A binder for this site had to meet several kinds of chemistry at once. The target, a cell wall-associated hydrolase from Gammaproteobacteria (possibly a single domain of it), presented loops, strands and short helical stretches in which nonpolar side chains lay among charges and exposed backbone. Covering the nonpolar patches meant also finding partners for the polar groups beside them.

Target sequence: MQAVGMVVMEKTFKIPKPFIHVKYNPQRIPGVENQVNLNLGANCQVYAYELLRYFGKNPPMYRSSELWRDSQYTAKTKNYKILDLMLYNKTPQSYGAHVGIYVGNGNVLHLSSDIGYPVIQKHEELILQEKYSCFIGAKRVIS

Starting binder, a helical miniprotein of 74 residues: QTEAERYAERYAQYIHAINLLKKDKEKAKEYAEEAIKSLKKSGEPDAKSAMQIYAGVYGRVMGEEARKKVYEEI

Predicted complex (target, then binder):
């Protein structure tokens, strides 16, 4: 039995090149611009939606409460898959929720306002942070 | 060490770095540099993601171009 050689290393999601060096910019919010230029920065939601578009999905440019309430273009899920939108807030309310992208193995890619750049953190690490302690839920693009 | 204990340690280290960014940027830079060195030696499965966080902390002090350089060395 090959105990040592059979340890499966957890794969790290590879952030696509256009998404590695995006700076957090609180002024770059959904719906302000017709075309997003990531070189000018983004907030967490614009970052998440542009990443989904890079992978061929086209969610509307919703603010967090609209995203959570939507049932036309997105569906709630508790069975997370890569590219699901993950919503966090300090309270159970969806208004003002932080948005990240599930990237597998319990990992969430998000443009962190604290760090100012994209990071991958475990879901379990995010919910330890006060501002993300209430996991609202996950939304999957269905169209 | 359990997975839950490991996450708690990573959270404590992360919060320390965030607090340093608010209080003493030179110490935040030094902490990020030391964290990256330690993570490179660790061989842990999450080391790269953790190093990328501290590249970001470094960038908050030293700027976007400095972050890019550190990130590419990870």
């Amino acid at each position: 039995m090959q105990a040592v050689g059979m340890v499966v290393m957890e794969k790290t999601f590879k952030i696509p090149k256009p998404f590695i060096h995006v700076k957090y910019n609180p002024q770059r919010i959904p719906g302000v611009e017709n075309q997003v230029n990531l070189n000018l920065g983004a907030n967490c939601q614009v970052y998440a939606y542009e990443l989904l578009r890079y992978f061929g999905k086209n969610p509307p440019m919703y603010r967090s409460s609209e995203l959570w309430r939507d049932s036309q273009y997105t569906a709630k899920t508790k069975n997370y898959k890569i590219l699901d939108l993950m919503l966090y807030n300090k309270t159970p309310q969806s208004y003002g929720a932080h948005v990240g992208i599930y990237v597998g193995n319990g990992n969430v890619l998000h443009l962190s306002s604290d760090i100012g750049y994209p990071v991958i953190q475990k879901h379990e690490e995010l919910i330890l942070q006060e501002k993300y302690s209430c996991f609202i839920g996950a939304k999957r693009v269905i169209s | 060490q359990t997975e839950a204990e490991r996450y708690a340690e990573r959270y404590a280290q992360y919060i320390h770095a965030i607090n340093l960014l608010k209080k003493d940027k030179e110490k935040a830079k030094e902490y990020a540099e030391e964290a990256i060195k330690s993570l490179k030696k660790s061989g842990e499965p999450d080391a790269k993601s953790a190093m990328q966080i501290y590249a970001g902390v470094y960038g908050r002090v030293m700027g976007e171009e400095a972050r890019k350089k550190v990130y590419e060395e990870i």

All structures here were computer models, and all effects on binding were predicted by scoring them rather than measured.

Initially, the binder's first helix lay along the target from Asp114 to Gln129, its third covered the target's Ile115 and the strand beyond, and its fourth reached the target's Ile20, His21, Lys23 and Tyr117. Each variant was made from, and compared with, the best design so far, called the baseline.

## Variant 1: Ile18Ala

The binder's Ile18, in the first helix, rested against the target's Asp114. Trimming it to alanine was predicted to be severely damaging. Ala18 kept no steady contact, although the binder's Ser49 gained a hydrogen bond to the backbone of target Ile120. A methyl group was probably too small to cover the loop or support neighboring binder side chains.

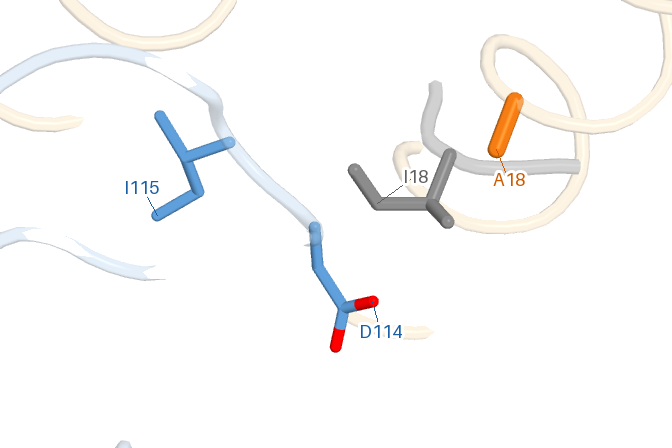
Ile18Ala near target Asp114 and Ile115, with the old side chain in gray, the new one in orange and target residues in blue. Each close-up shows one of several predicted models, with close polar atoms joined by dashes; only those that persist from model to model count as bonds in the text.

## Variant 2: Arg60Ala

From the binder's third helix, Arg60 hydrogen-bonded to the backbone of target Asp114 and lay against Ile115. Alanine here was expected to hurt binding. It made no lasting contact, and the binder's Ile18 also lost touch with Asp114. Removing the hydrogen-bond donor likely loosened the hold on this loop.

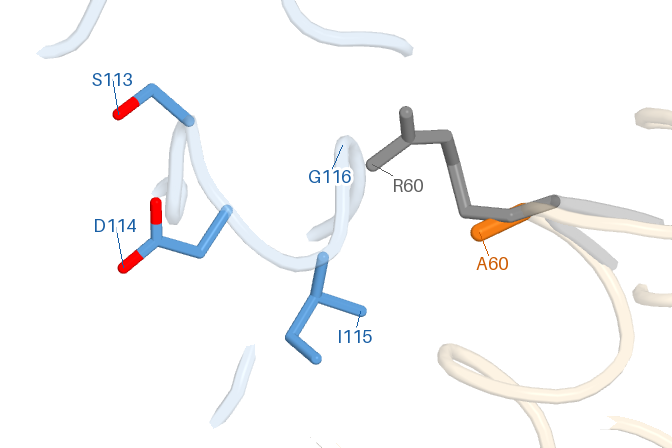
Arg60Ala beside target residues Ser113 to Gly116.

## Variant 3: Arg60Asn

The same arginine, with its contacts to target Asp114 and Ile115, became asparagine. This was predicted to be tolerated, scoring about level with the baseline, which stayed in place. Asn60 hydrogen-bonded to the backbone of target Ile115, while the binder's Ile53 lost contact with that residue. Read alongside the alanine, this suggested that bonding to the loop backbone mattered more than length or positive charge.

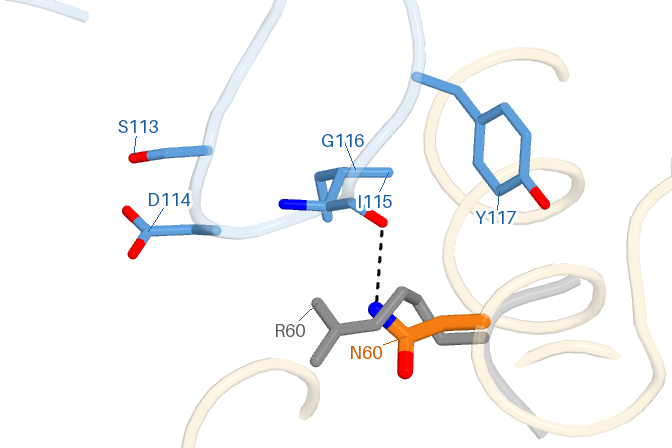
Arg60Asn beside target residues Ser113 to Tyr117.

## Variant 4: Arg67Tyr

Arg67, in the binder's fourth helix, hydrogen-bonded to the target's His21 and Ile20 backbone while leaning on Tyr117. The tyrosine variant was inferior by the score. Tyr67 kept the backbone bond and the Tyr117 contact but only rested against His21, and the binder's Glu64 lost its contacts with target Lys23 and Tyr117. A single hydroxyl apparently could not replace arginine's several donors.

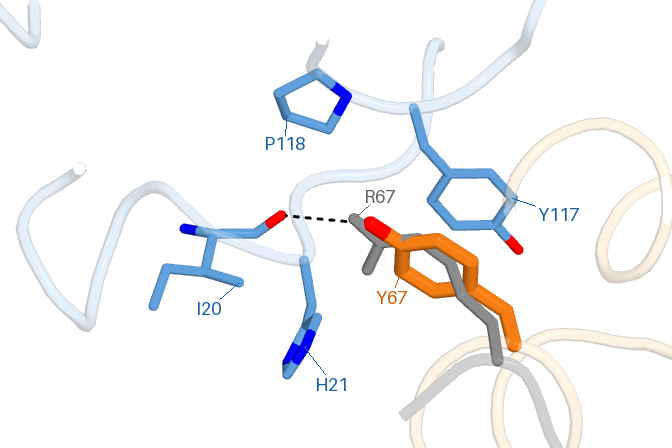
Arg67Tyr among target Ile20, His21, Tyr117 and Pro118.

## Variant 5: Glu64Asp

The binder's Glu64, also in the fourth helix, touched the target's Lys23 and Tyr117. Shortening it by one methylene was expected to help. Asp64 kept both contacts and added a salt bridge to Lys23 and a hydrogen bond to Tyr117, probably because the shorter chain placed its carboxylate better. This variant became the baseline.

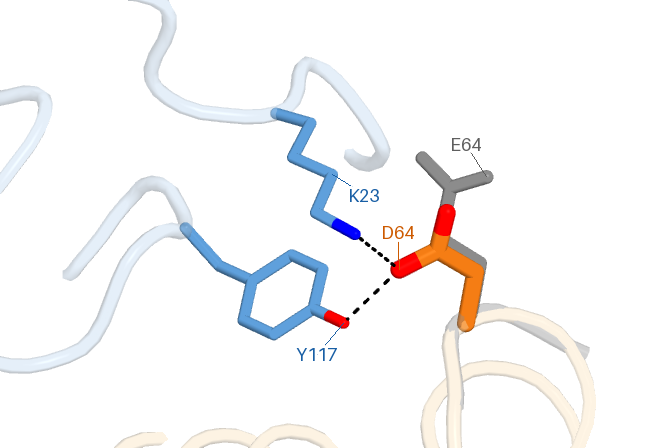
Glu64Asp next to target Lys23 and Tyr117.

## Variant 6: Tyr14Asp

Tyr14, in the binder's first helix, lay against target Ile115 and Gln129. With aspartate there, the design was far less likely to bind, by the model. No reliable bound arrangement emerged. Plausibly, losing the ring uncovered Ile115 and put a negative charge beside a nonpolar patch, near the target's own Asp114.

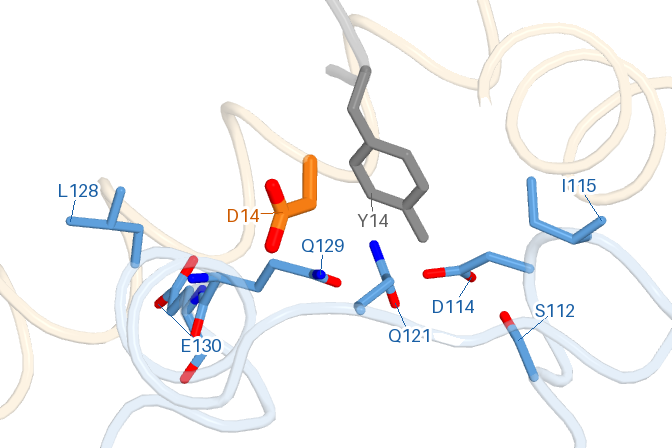
Tyr14Asp overlaid on the earlier design's pose, near target Asp114, Ile115, Gln121 and Gln129.

## Variant 7: Asp46His and Gly56Pro

The binder's Asp46, in a loop, grazed target Lys122, and Gly56, in the third helix, brushed target Ile115 and Tyr117. Together, the mutations were predicted to be highly damaging, and the complex could not be modelled with confidence. Proline tends to disrupt helices, and histidine removed a negative charge near a lysine, but the two effects could not be separated.

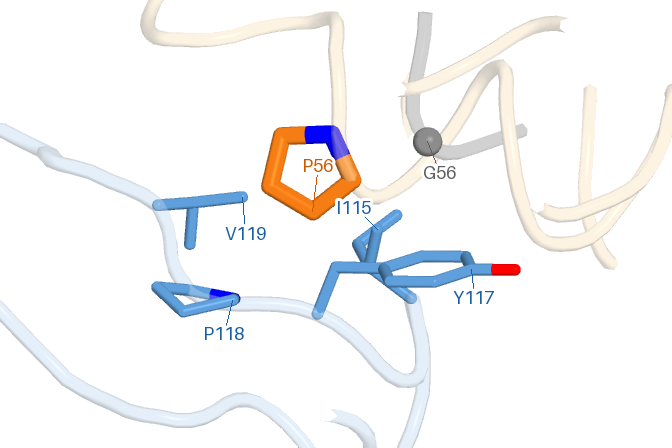
Gly56Pro superimposed on the earlier design's pose, with target Ile115, Tyr117, Pro118 and Val119.

## Variant 8: Gly59Ala

Gly59, in the binder's third helix, made only glancing contact with target Tyr117. Adding a methyl group was expected to hurt badly. Ala59 did press against Tyr117, but the binder's Tyr11 lost its packing on target Leu128, and Tyr14 its contact with Gln129. The methyl may have acted as a wedge, shifting the binder at a cost elsewhere.

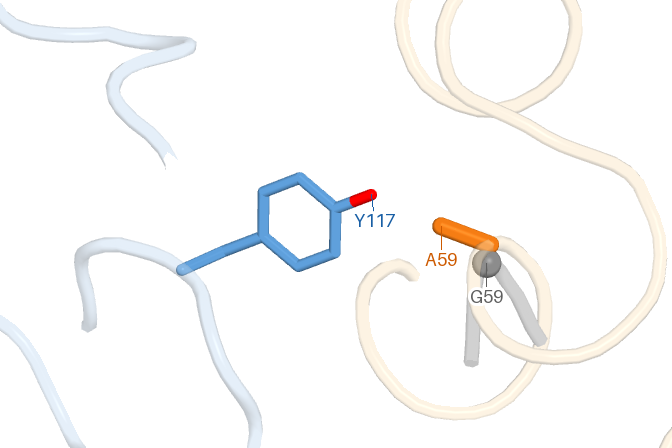
Gly59Ala facing target Tyr117.

## Variant 9: Tyr7Phe and Gly59Leu

The binder's Tyr7, in the first helix, lay across target Lys122, Glu124 and Glu125, while Gly59 sat at the edge of target Tyr117. This pair was far inferior by the score and gave no trustworthy pose. Since even alanine had fared poorly at position 59, crowding by leucine was a reasonable suspect. The value of Tyr7's hydroxyl remained unknown.

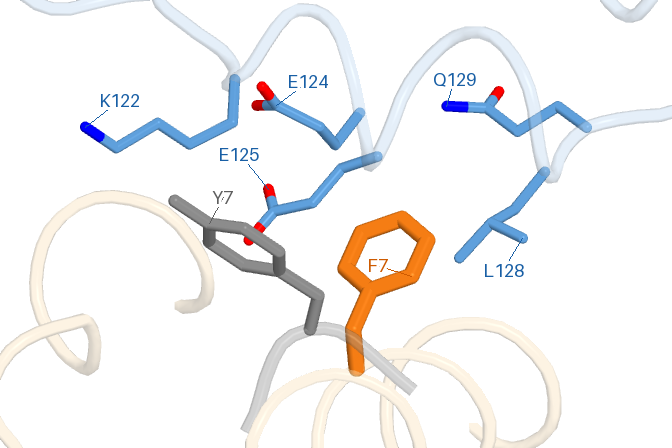
Tyr7Phe near target Lys122, Glu124, Glu125, Leu128 and Gln129.

## Variant 10: Arg67Tyr with Asp64 in place

The binder's Arg67 still linked the target's Ile20 backbone, His21 and Tyr117 when tyrosine was tried on this baseline. The variant was less likely to bind, by the model. As before, Tyr67 held the Ile20 bond but lost the one to His21, and the binder's Asp64 stopped packing against Tyr117. The repeat suggested that the ring disturbed this corner whichever acid sat nearby.

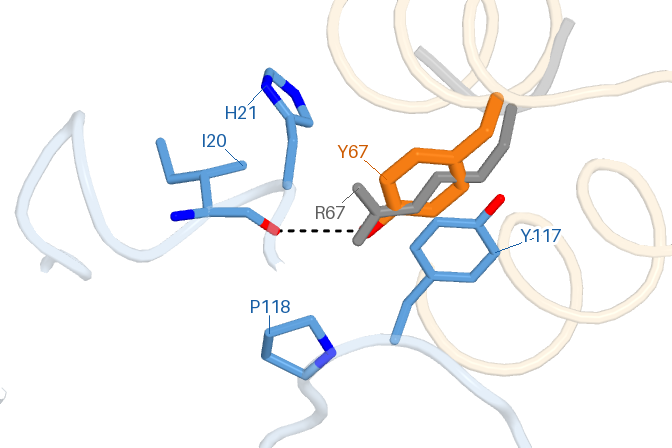
Arg67Tyr with target Ile20, His21, Tyr117 and Pro118.

## Variant 11: Gly56Glu and Asp64Glu

The binder's Gly56 lay just within reach of target Ile115 and Tyr117, and Asp64 was bonded to target Lys23 and Tyr117. Making both glutamate was predicted to be very damaging, with no dependable pose. Glu64 had been compatible with docking in the starting design, so suspicion fell mainly on Glu56, a long, charged side chain in what was probably a tight, nonpolar space.

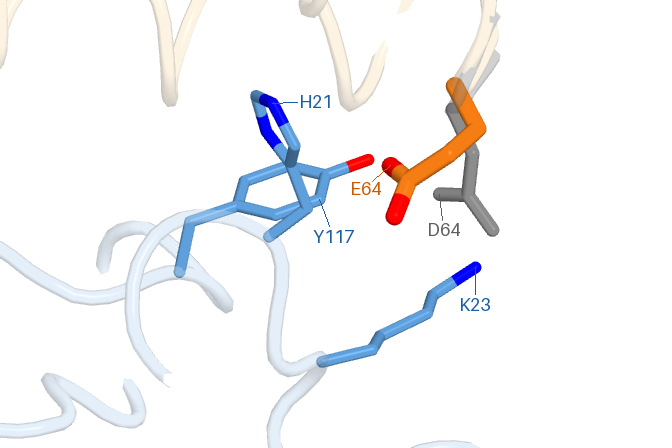
Asp64Glu placed on the earlier design's pose, near target His21, Lys23 and Tyr117.

## Variant 12: Leu21Met

Leu21, in the binder's first helix, scarcely reached target Asp114. Methionine in its place was expected to hurt. Met21 was just as peripheral, yet the binder's Tyr11 and Tyr14 lost their packing on target Leu128 and Gln129, respectively, while Ser49 gained a bond to the target's Ile120 backbone. The local contacts did not explain the result.

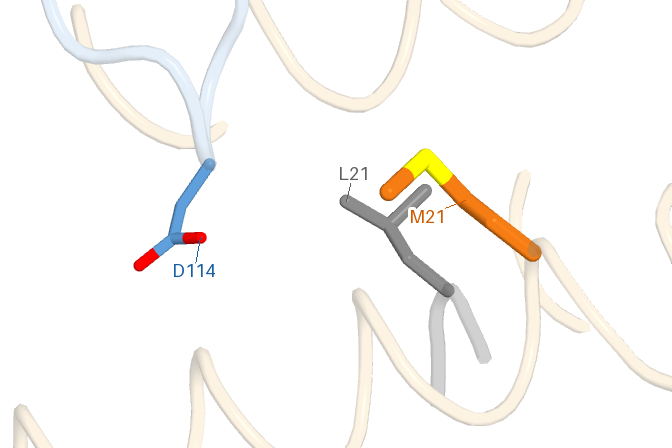
Leu21Met near target Asp114.

## Variant 13: Ala8Lys and Asp64Glu

Ala8, in the binder's first helix, barely met target Leu128, while Asp64 held its salt bridge to target Lys23 and hydrogen bond to Tyr117. The double mutant was superior by the score and became the baseline.

Lys8 lay against Leu128, and Glu64 kept only the Tyr117 hydrogen bond. The binder's Tyr7 gained contact with Leu128, Tyr14 bonded to the target's Asp114 backbone, and Asp46 met target Lys122. In exchange, the binder's Arg10 lost its salt bridge to target Glu125, Tyr11 its packing on Leu128, and Tyr14 its contact with Ile115.

Because position 64 had reverted, this design differed from the start only by Ala8Lys, which pointed to lysine as the source of the gain. Its hydrocarbon stem could cover the leucine while leaving the charge in water.

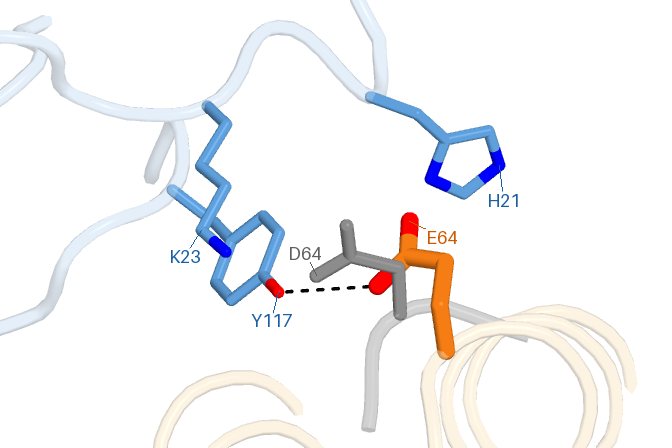
Asp64Glu beside target His21, Lys23 and Tyr117.

## Variant 14: Asp46Trp

The binder's loop residue Asp46 now rested on target Lys122. Tryptophan made the design much less likely to bind, by the model. Trp46 found no steady partner. The binder's Tyr7 and Lys8 left target Leu128 and Tyr14 lost its backbone bond, although Arg10 regained target Glu125 and Tyr11 returned to Leu128. The bulky ring may have displaced the binder while removing a favorable charge near Lys122.

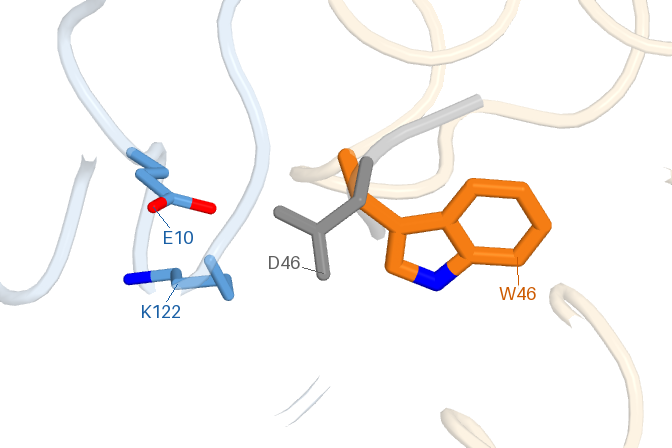
Asp46Trp near the target's Glu10 and Lys122.

## Variant 15: Glu64Thr

The binder's Glu64 had only its hydrogen bond to target Tyr117. Threonine was predicted to be advantageous and was carried forward. Thr64 nestled against Tyr117 and hydrogen-bonded to it through both side chain and backbone. The binder's Gly59 backbone also bonded to Tyr117, Ile53 met target Gln121, and Arg60 met target Gly116.

Lost were the Asp46 contact with Lys122 and the bonds from the binder's Tyr14 and Arg60 to the backbone of target Asp114 and Ile115, respectively. As with aspartate, a short polar side chain seemed to suit Tyr117, and a negative charge appeared unnecessary.

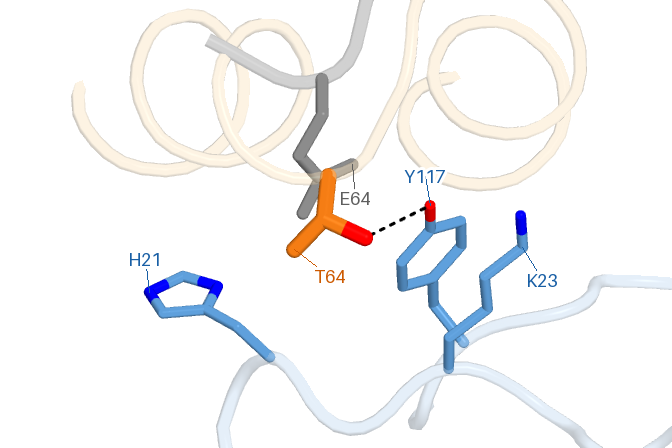
Glu64Thr near target His21, Lys23 and Tyr117.

## Variant 16: Arg67Phe

In this baseline, the binder's Arg67 hydrogen-bonded to target His21 and the backbones of Ile20 and Pro118, and touched Tyr117. Phenylalanine was expected to hurt severely. Phe67 lay against Ile20, His21 and Tyr117 without any hydrogen bonds, and the binder's Tyr71 lost contact with His21. The ring probably covered polar groups that it could not satisfy.

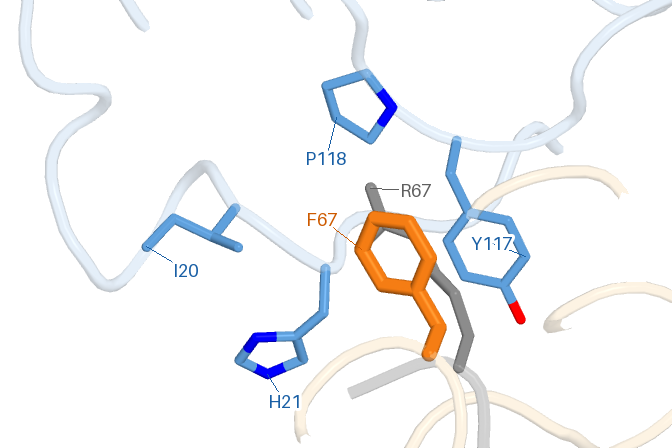
Arg67Phe among target Ile20, His21, Tyr117 and Pro118.

## Variant 17: Tyr14Ala and Arg67Gly

The binder's Tyr14 covered target Ile115, and Arg67 tied together target Ile20, His21, Tyr117 and Pro118. Removing both large side chains was far inferior by the score, leaving no convincing bound structure. Both positions had been sensitive on their own, and glycine may also have weakened the fourth helix, so neither mutation could be singled out.

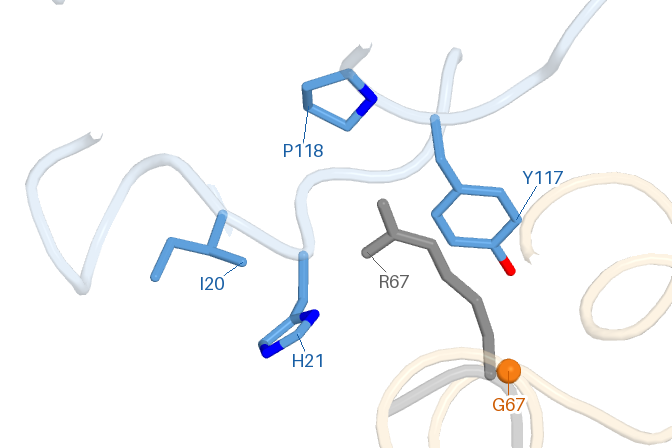
Arg67Gly overlaid on the earlier design's pose, with target Ile20, His21, Tyr117 and Pro118.

## Variant 18: Tyr11Arg

Tyr11, in the binder's first helix, rested on target Gln129 and hydrogen-bonded to the Glu130 backbone. Arginine was predicted to be strongly damaging. Arg11 touched target Leu128 and Gln129 and bonded to the Leu128 backbone instead, while the binder's Tyr7 lost its contact with Leu128. These contacts did not readily explain so large a drop, though the rigid ring may have fitted better.

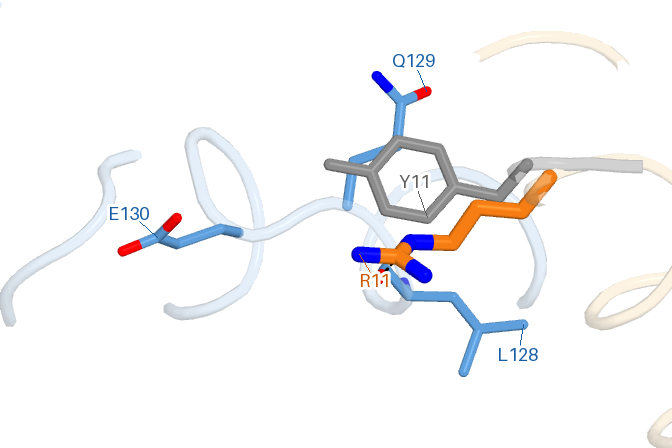
Tyr11Arg beside target Leu128, Gln129 and Glu130.

## What the target wanted

The best design was variant 15, carrying Ala8Lys and Glu64Thr. It was far superior to the start by the score, and its interface was predicted with confidence.

Final sequence: QTEAERYKERYAQYIHAINLLKKDKEKAKEYAEEAIKSLKKSGEPDAKSAMQIYAGVYGRVMGTEARKKVYEEI

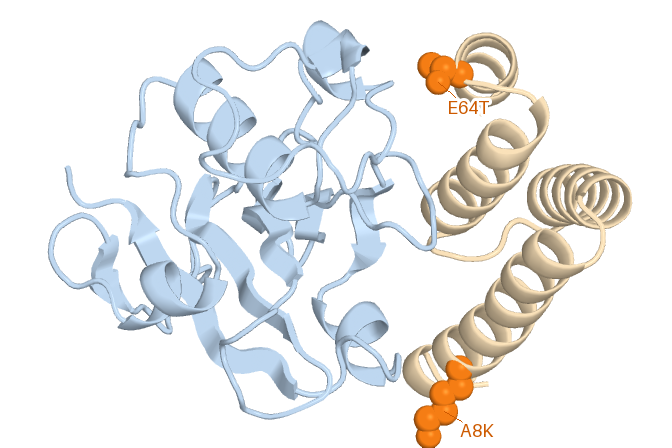
The final complex, with the target in pale blue, the binder in pale orange and the side chains that differ from the start as orange spheres.

Around the target's Tyr117, the predictions favored well-placed hydrogen bonds and little bulk: a short polar residue at binder position 64, glycine at 59 and probably glycine at 56. They favored arginine at binder position 67, where it could bond to target His21 and the Ile20 and Pro118 backbones together. At binder position 60, either arginine or asparagine served to engage the neighboring loop backbone.

Along the binder's first helix, the predictions favored side chains large enough to cover the surface: Lys8 on target Leu128, Tyr11 on Gln129 and Tyr14 on Ile115, with Ile18 and Leu21 retained. The binder's Tyr7, Ser49, Ile53, Lys68 and Tyr71 completed the modelled interface but were never varied alone.

The predictions argued against aromatic rings at binder position 67, tryptophan at 46, aspartate at 14, arginine at 11, alanine at 18 or 60, and even a methyl group at 59, where one added contact came with the loss of others farther away.